Q: What is the target, and where is its site?

A: It is a tetratricopeptide repeat protein from Cyanobacteriota. The modelled site is a mostly helical surface that mixes hydrophobic, polar and charged side chains.

Q: Here is the target sequence: MQGDQNCYESHEWNWQLYTKTGNQRMQANLYQEAQQAYQQAVDLAKSLLSQAKHTATHPDAIHVYVVSCHNLADCFLAMGDARQAEAILQQAYTEIIDTMNQSSFSKDLRFEALKALKIASCEMHSFYQQQNQLTSANKVMQDAIASAKVFLAQFQIQQIYP

The binder is an antibody Fv that starts as: VH: EVQLVESGGGLVQPGGSLRLSCAASGLDFDYAEMSWVRQAPGKGLEWVSVFLYRGYTDNADSVKGRFTISRDNSKNTLYLQMNSLRAEDTAVYYCARHSHTGYVDVWGQGTTVTVSS VL: DIQMTQSPSSLSASVGDRVTITCRASQSIYSYLNWYQQKPGKAPKLLIYAASKLQSGVPSRFSGSGSGTDFTLTISSLQPEDFAIYYCQEDLFFTSFVTFGPGTKVDIK

The two are predicted to dock like this:
């Protein structure tokens, strides 16, 4: 067997545990406990994503991070805290855009961030519609589409040798 | 460790309805992205419907308006409601779990739907 | 809409032969292409993802290559258990979900 430590697998196991705990607490309407568990899941998912960025492995880590942020947003909304829900949805969206646009990250990770952009932008659009912020809802979708087009154009140019 | 078991296939007349079920185990169903893929006798694989994370869904044009994918998280079960069935819907229907990156990493054994007079 | 084609539609080869199957997309899908093997009466099985990455547990005689629109699955030395149908599949899915190729049947002589 490999003798190397695998910190990623350990953090992923704990991420699953905190996510499951958060879900159980949400179903029991224990929102403060759910929030604490989901916050731990977000912190672990950020650590997983940081490792994926550094090692150029596990490009799916961006999806784990986005899922964790969305769970915490759901919890804040159940608590009536729309401001914190917005903040964590924005945090996920910003992380996706930053990951897509960082040329030093692996191509696989950047493309997985592009895939995550579709769902994250839909979530923010839905949130702003529910908050009756229709200008913000439209702007999120327009900005996401523009970001995706710019990203894909960069890879077309790079794949065509001049 | 992850298992998908389809059920609900059978013989049905044209214009009829059928509901397929896919029981999932060994995965966190709330975060799974799952689809139905069908294979007509002697033909290739055809994507039919998908249930994405956060409940966004899409259907192939050939079944749009007739088929509805849904999920019951309390039962760890994915459904495909098939209405207005036609002879060309005759196929083996597979339940599929997608990785976070999009490829299918787990397939069920399939359930057979036969649409015949 | 992305259209996928495969060639050949079928082939026959001897054990030990090198077998090459191609897949073409109607527009660039970069490296978002997967390969599946399906044996008679069985569900498909993932072989290759991201054009060239070998799934865990898949024998090293299988390899994938290509990017953009043209992709290749290679079996370096065909074995009796490789008798199957092989499907390519795109998963770029920013604008649409997934599309399978029509399949390539590999028969052993």
């Amino acid at each position: 067997m490999q003798g190397d430590q695998n910190c990623y697998e350990s953090h992923e196991w704990n991420w699953q545990l905190y996510t499951k705990t958060g879900n159980q607490r949400m179903q029991a309407n224990l929102y403060q406990e759910a929030q604490q568990a989901y916050q731990q899941a977000v912190d672990l998912a950020k650590s997983l994503l940081s490792q994926a960025k550094h090692t150029a492995t596990h490009p799916d880590a961006i999806h784990v991070y986005v899922v964790s942020c969305h769970n915490l947003a759901d919890c804040f909304l159940a608590m009536g805290d729309a401001r914190q829900a917005e903040a964590i949805l924005q945090q996920a969206y910003t992380e996706i855009i930053d990951t897509m646009n960082q040329s030093s990250f692996s191509k696989d990770l950047r493309f997985e961030a592009l895939k995550a952009l579709k769902i994250a932008s839909c979530e923010m659009h839905s949130f702003y519609q529910q908050q009756n912020q229709l200008t913000s809802a439209n702007k999120v979708m327009q900005d996401a589409i523009a970001s995706a087009k710019v990203f894909l154009a960069q890879f077309q140019i790079q794949q065509i040798y001049p | 460790e992850v298992q998908l078991v389809e059920s609900g296939g059978g013989l049905v007349q044209p214009g009829g309805s059928l509901r397929l079920s896919c029981a999932a185990s060994g995965l966190d169903f709330d975060y799974a992205e799952m689809s139905w893929v069908r294979q007509a006798p002697g033909k290739g694989l055809e994507w039919v419907s998908v249930f994405l994370y956060r409940g966004y869904t899409d259907n192939a044009d050939s079944v749009k308006g007739r088929f509805t994918i849904s999920r019951d998280n309390s039962k760890n079960t994915l459904y495909l409601q098939m209405n207005s069935l036609r002879a060309e819907d005759t196929a083996v229907y597979y339940c599929a779990r997608h990785s976070h990156t999009g490829y299918v990493d787990v397939w069920g054994q399939g359930t057979t739907v036969t649409v015949s007079s | 809409d992305i259209q996928m084609t495969q060639s050949p539609s079928s082939l026959s080869a001897s054990v030990g032969d090198r077998v090459t199957i191609t897949c073409r997309a109607s527009q660039s899908i970069y490296s978002y292409l997967n390969w599946y093997q399906q044996k008679p009466g069985k569900a498909p099985k993932l072989l290759i993802y991201a054009a060239s990455k070998l799934q865990s547990g898949v024998p090293s005689r299988f390899s994938g290559s290509g990017s953009g629109t043209d992709f290749t699955l290679t079996i370096s030395s065909l074995q009796p258990e490789d008798f199957a149908i092989y499907y390519c599949q795109e998963d770029l899915f920013f604008t649409s979900f997934v599309t399978f190729g029509p399949g390539t049947k590999v028969d052993i002589k």

How should I read the positions and outcomes?

A: HC and LC mark the binder's heavy and light chains, and residues with neither label belong to the target. Numbering runs sequentially along each chain. All structures and effects on binding come from a predictive model, not from laboratory measurement. Each design is built on and compared with the incumbent, the best design so far.

Q: What happens with LC Asp91 to Tyr and LC Phe94 to Val, both in CDR-L3?

A: This design is expected to be a weaker binder, so the start remains the incumbent. There, LC Asp91 makes a salt bridge and a backbone hydrogen bond to Lys115, while LC Phe94 rests against Leu114 and Ala148. The variant cannot be placed reliably on the target. Losing the charge or shrinking the hydrophobic side chain could each be responsible.

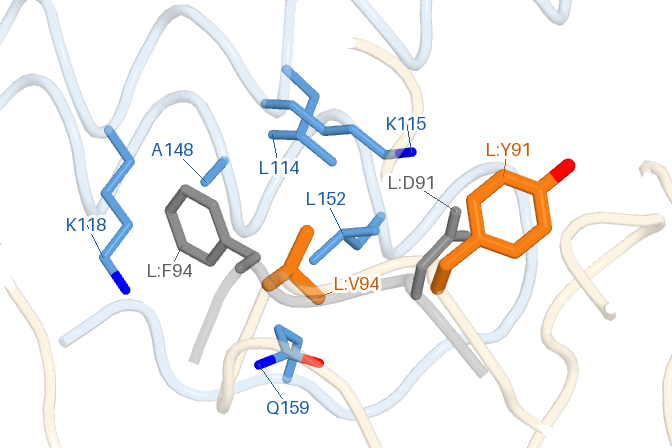
LC Asp91 to Tyr and LC Phe94 to Val, with old side chains gray, new ones orange and target residues, including Leu114, Lys115 and Ala148, blue. Only one of the repeated predictions is pictured each time, with dashes for its possible hydrogen bonds; only those that persist from model to model count as bonds in the text.

Q: And HC Asp28 to Glu in CDR-H1, with LC Tyr32 to Leu in CDR-L1?

A: The pair is predicted to be tolerated, making little difference, and is not kept. HC position 28 trades a glancing contact with Asn23 for one with Gln16. LC Leu32 retains the tyrosine's packing against Phe111 but not Lys115, which suggests the ring is dispensable.

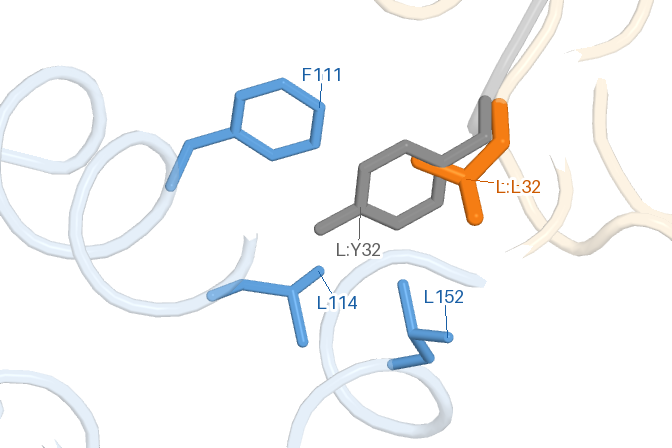
LC Tyr32 to Leu near Phe111 and Leu114, with the old binder overlaid on the new pose.

Q: What about HC Glu33 to Thr in CDR-H1?

A: It is predicted to be tolerated, and the incumbent stands. Neither side chain touches the target consistently. Elsewhere, LC Tyr30 gains contact with Gln156 and HC Tyr53 loses its hydrogen bond to His70, changes that may offset each other.

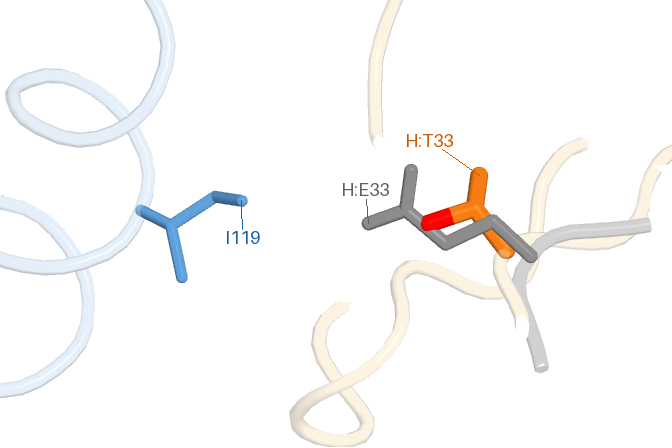
HC Glu33 to Thr, shown with Ile119.

Q: Suppose we combine HC Asp30 to Tyr, HC Leu52 to Tyr, LC Tyr32 to Glu and LC Phe93 to Ser?

A: That design is expected to be a much stronger binder and becomes the incumbent. In CDR-H2, HC Leu52 had no lasting contact, whereas the tyrosine hydrogen-bonds to Lys118 and lies against Ile119. LC Glu32 gives up packing on Phe111 but adds a salt bridge to Lys115, despite the like charges of Asp108 and Glu112 nearby. HC Tyr30 grazes Asn23, where the aspartate held no contact, and LC Ser93 loses the phenylalanine's contact with Lys115. The new bonds to the lysines plausibly help, but no single substitution can be credited.

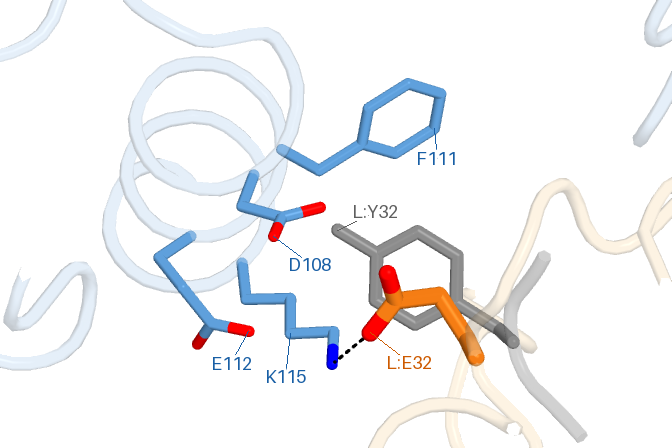
LC Tyr32 to Glu among Asp108, Phe111, Glu112 and Lys115.

Q: How does HC Tyr52 to Leu fare alongside LC Tyr30 to Phe in CDR-L1?

A: The combination is predicted to be damaging and is dropped. HC Leu52 loses the Lys118 bond and Ile119 packing, only brushing Cys122 and Glu123, and HC Tyr53 and HC Arg54 also come off Ile119. LC Phe30 keeps Phe111 and exchanges Lys107 for Leu152, Phe155, Gln156 and Gln159. A loosened CDR-H2 may outweigh that added packing, though the two effects cannot be separated.

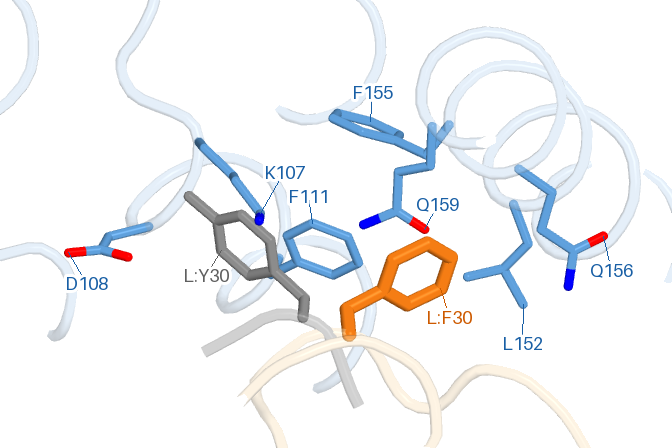
LC Tyr30 to Phe with Lys107, Phe111, Leu152 and Phe155.

Q: What does HC Tyr30 to Arg do in CDR-H1?

A: It is expected to give a weaker binder, so the tyrosine stays. Arginine replaces a light touch on Asn23 with hydrogen bonds to Asn23 and Asn71. These contacts do not explain the decline; extra hydrogen bonds need not improve a design.

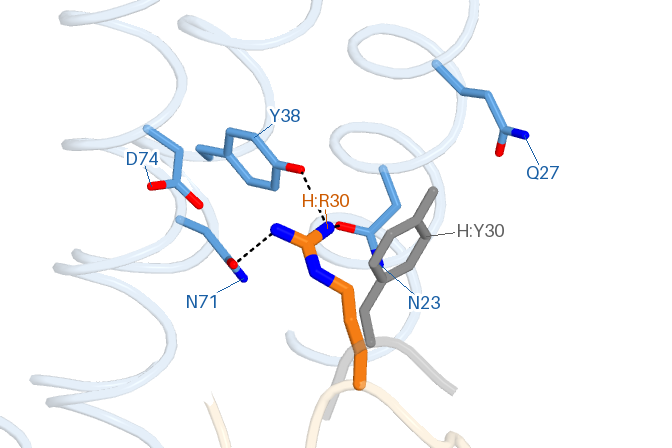
HC Tyr30 to Arg near Asn23, Gln27 and Asn71.

Q: And LC Phe94 to Asp in CDR-L3?

A: This is predicted to be severely damaging and is not kept. The phenylalanine packs along Lys118 and makes a backbone hydrogen bond to it, while aspartate merely skims Lys118 and Leu152. LC Leu92 also loses Phe111, and HC Arg54 loses Ile119. The position seems to need nonpolar bulk more than a charge opposite to lysine's.

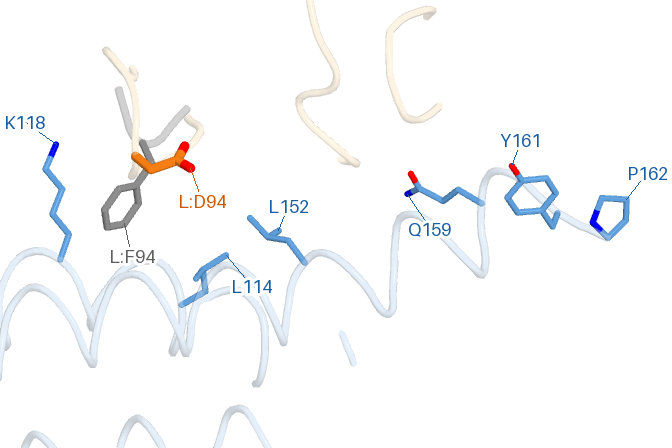
LC Phe94 to Asp beside Leu114, Lys118 and Leu152.

Q: What comes of HC Tyr53 to Leu in CDR-H2?

A: A much weaker binder is expected, leaving the incumbent in place. Tyrosine sits against Val67 and Ile119 and hydrogen-bonds to His70; leucine keeps only Val67. HC Arg54 loses Ile119 and HC Tyr56 loses its bond to the Cys122 backbone, although HC Tyr30 gains one to Asp74. Leucine probably lacks the reach and polar tip to span this patch.

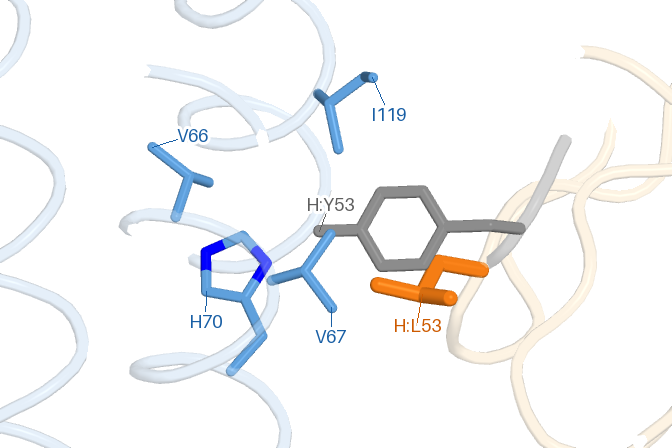
HC Tyr53 to Leu with Val67, His70 and Ile119.

Q: How about HC His100 to Phe in CDR-H3?

A: The substitution is predicted to be advantageous and joins the incumbent. Histidine packs only against His63. Phenylalanine also reaches Asp60 and Val64, and makes a backbone hydrogen bond to His63. LC Asp91 regains a backbone bond to Lys115, while LC Phe94 loses its own to Lys118. The larger, less polar ring likely covers this partly hydrophobic surface better.

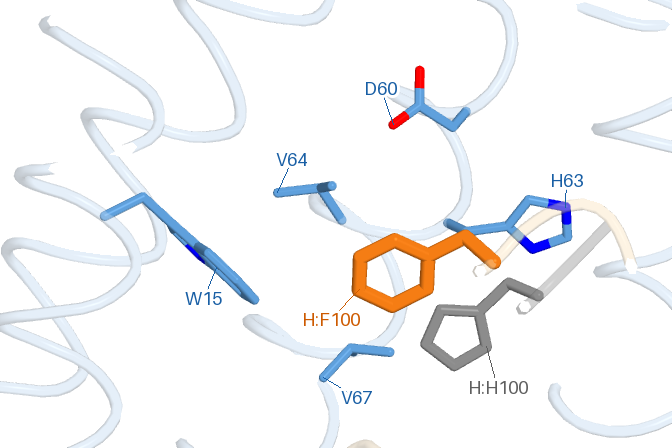
HC His100 to Phe near Asp60, His63 and Val64.

Q: What if HC Phe100 to Gln is paired with LC Glu32 to Gln?

A: The result is expected to be a far weaker binder, and neither is kept. HC Gln100 holds on to His63 but loses Asp60 and Val64. LC Gln32 removes the like-charge pairing with Asp108 and Glu112, but has a hydrogen bond to Lys115 in place of the salt bridge. Either loss could matter.

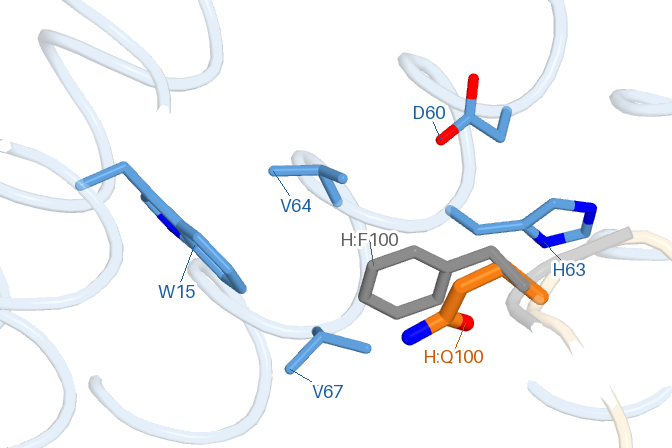
HC Phe100 to Gln near Asp60, His63 and Val64.

Q: What about HC Tyr30 to Thr, HC Arg54 to Pro, LC Ala51 to Thr and LC Ser93 to Phe?

A: Together they are predicted to be highly damaging, so the incumbent holds. Its HC Arg54, in CDR-H2, forms salt bridges with Asp74 and Glu123 and leans on His70 and Ile119. HC Tyr30 contacts Asn23, LC Ser93 grazes Gln159, and LC Ala51 in CDR-L2 has no regular partner. The variant's placement is too uncertain to assign contacts. Proline removes a charge and constrains the backbone, making it a reasonable but unproven suspect.

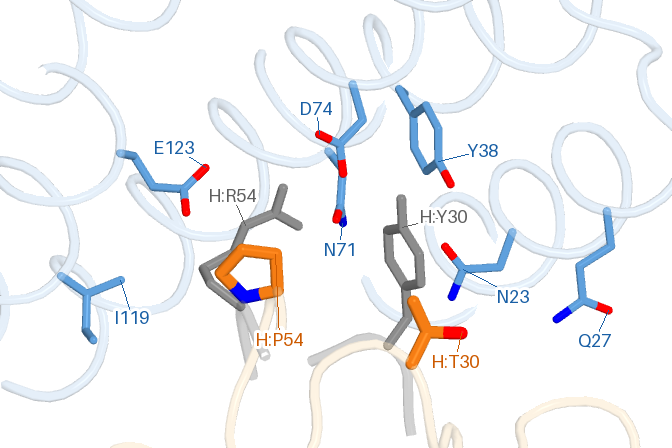
HC Arg54 to Pro and HC Tyr30 to Thr, overlaid on the incumbent's pose near Asn23, Asp74 and Glu123.

Q: And HC Tyr31 to Leu, HC Tyr53 to Phe, HC Arg54 to Thr and LC Leu92 to Tyr?

A: This design is expected to be a much weaker binder and is set aside. In the incumbent, HC Tyr31 touches Trp15, Thr19 and Val67, and LC Leu92 touches Phe111. No dependable pose emerges for the variant. Chemically, HC Phe53 lacks the hydroxyl for His70 and HC Thr54 cannot form salt bridges, but any of the four might contribute.

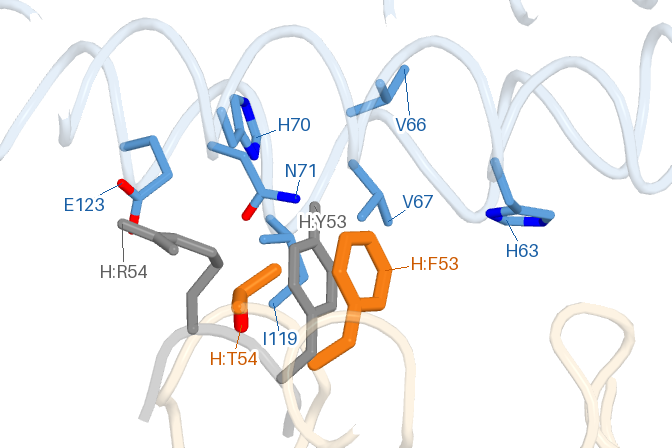
HC Arg54 to Thr and HC Tyr53 to Phe, overlaid on the incumbent's pose near His70, Ile119 and Glu123.

Q: How do HC Arg54 to Met and LC Tyr30 to Phe fare?

A: They are predicted to be very damaging and are not carried forward. The pose is again unresolved. Methionine is long but has no charge for Asp74 and Glu123. LC Tyr30 lies against Lys107 and Phe111 and hydrogen-bonds to Asp108, a bond that a phenylalanine side chain cannot make. Every design replacing HC Arg54 fares badly, suggesting it matters, though none changes it alone.

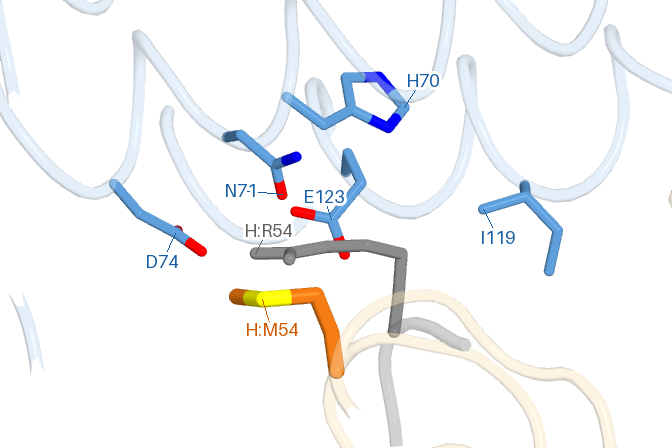
HC Arg54 to Met, overlaid on the incumbent's pose near Asp74 and Glu123.

Q: What happens with HC Tyr31 to Asn in CDR-H1 and LC Thr95 to Ser in CDR-L3?

A: This is expected to be a stronger binder and becomes the incumbent. HC Asn31 gives up Trp15 and Thr19, keeps Val67, and hydrogen-bonds to Asn23 and Asn71. LC position 95 shifts a faint contact from Ile160 to Pro162. HC Phe100 gains Val67, and LC Ser28 gains Ile157. A small amide may suit the target's two asparagines, although neither substitution is isolated.

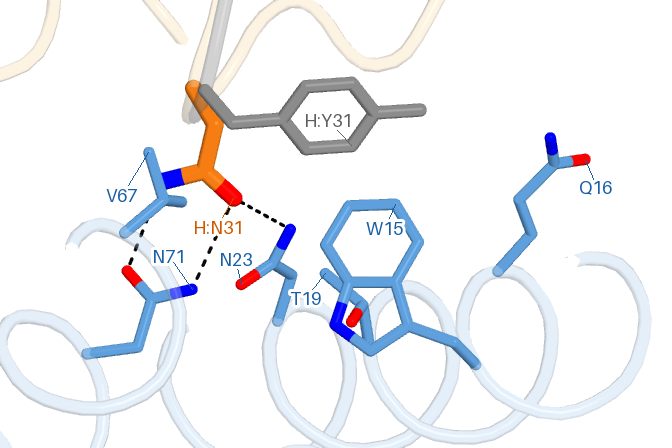
HC Tyr31 to Asn with Trp15, Asn23, Val67 and Asn71.

Q: Which design is best overall?

A: This incumbent, which has a confidently modelled interface and is expected to be a far stronger binder than the start. It carries HC Tyr30, HC Asn31, HC Tyr52, HC Phe100, LC Glu32, LC Ser93 and LC Ser95.

Its sequence is: VH: EVQLVESGGGLVQPGGSLRLSCAASGLDFYNAEMSWVRQAPGKGLEWVSVFYYRGYTDNADSVKGRFTISRDNSKNTLYLQMNSLRAEDTAVYYCARHSFTGYVDVWGQGTTVTVSS VL: DIQMTQSPSSLSASVGDRVTITCRASQSIYSELNWYQQKPGKAPKLLIYAASKLQSGVPSRFSGSGSGTDFTLTISSLQPEDFAIYYCQEDLSFSSFVTFGPGTKVDIK

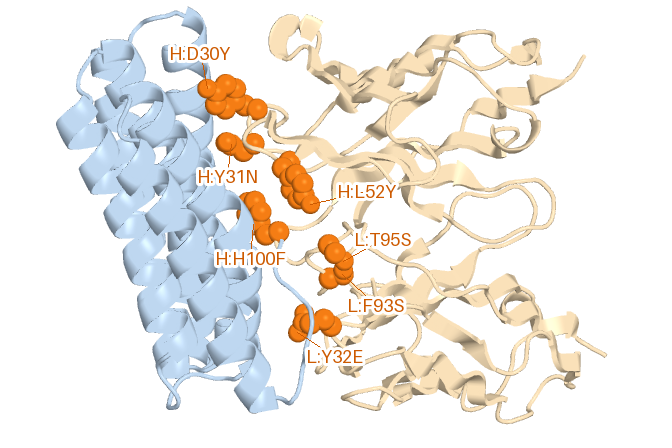
The whole final complex, with the target pale blue, the binder pale orange and side chains that differ from the start as orange spheres.

Q: So what does this target want from a binder?

A: The predictions most directly favor three aromatics: HC Tyr53 across Val67, His70 and Ile119, HC Phe100 over His63 and Val64, and LC Phe94 beside Leu114 and Lys118. On evidence from combined substitutions, they also favor positive HC Arg54 between Asp74 and Glu123, acidic LC Glu32 and LC Asp91 around Lys115, and hydrogen bonding from HC Tyr52 to Lys118 and from HC Asn31 to Asn23 and Asn71. They argue against trading those aromatics for smaller or charged side chains, removing the salt bridges, or placing arginine at HC position 30.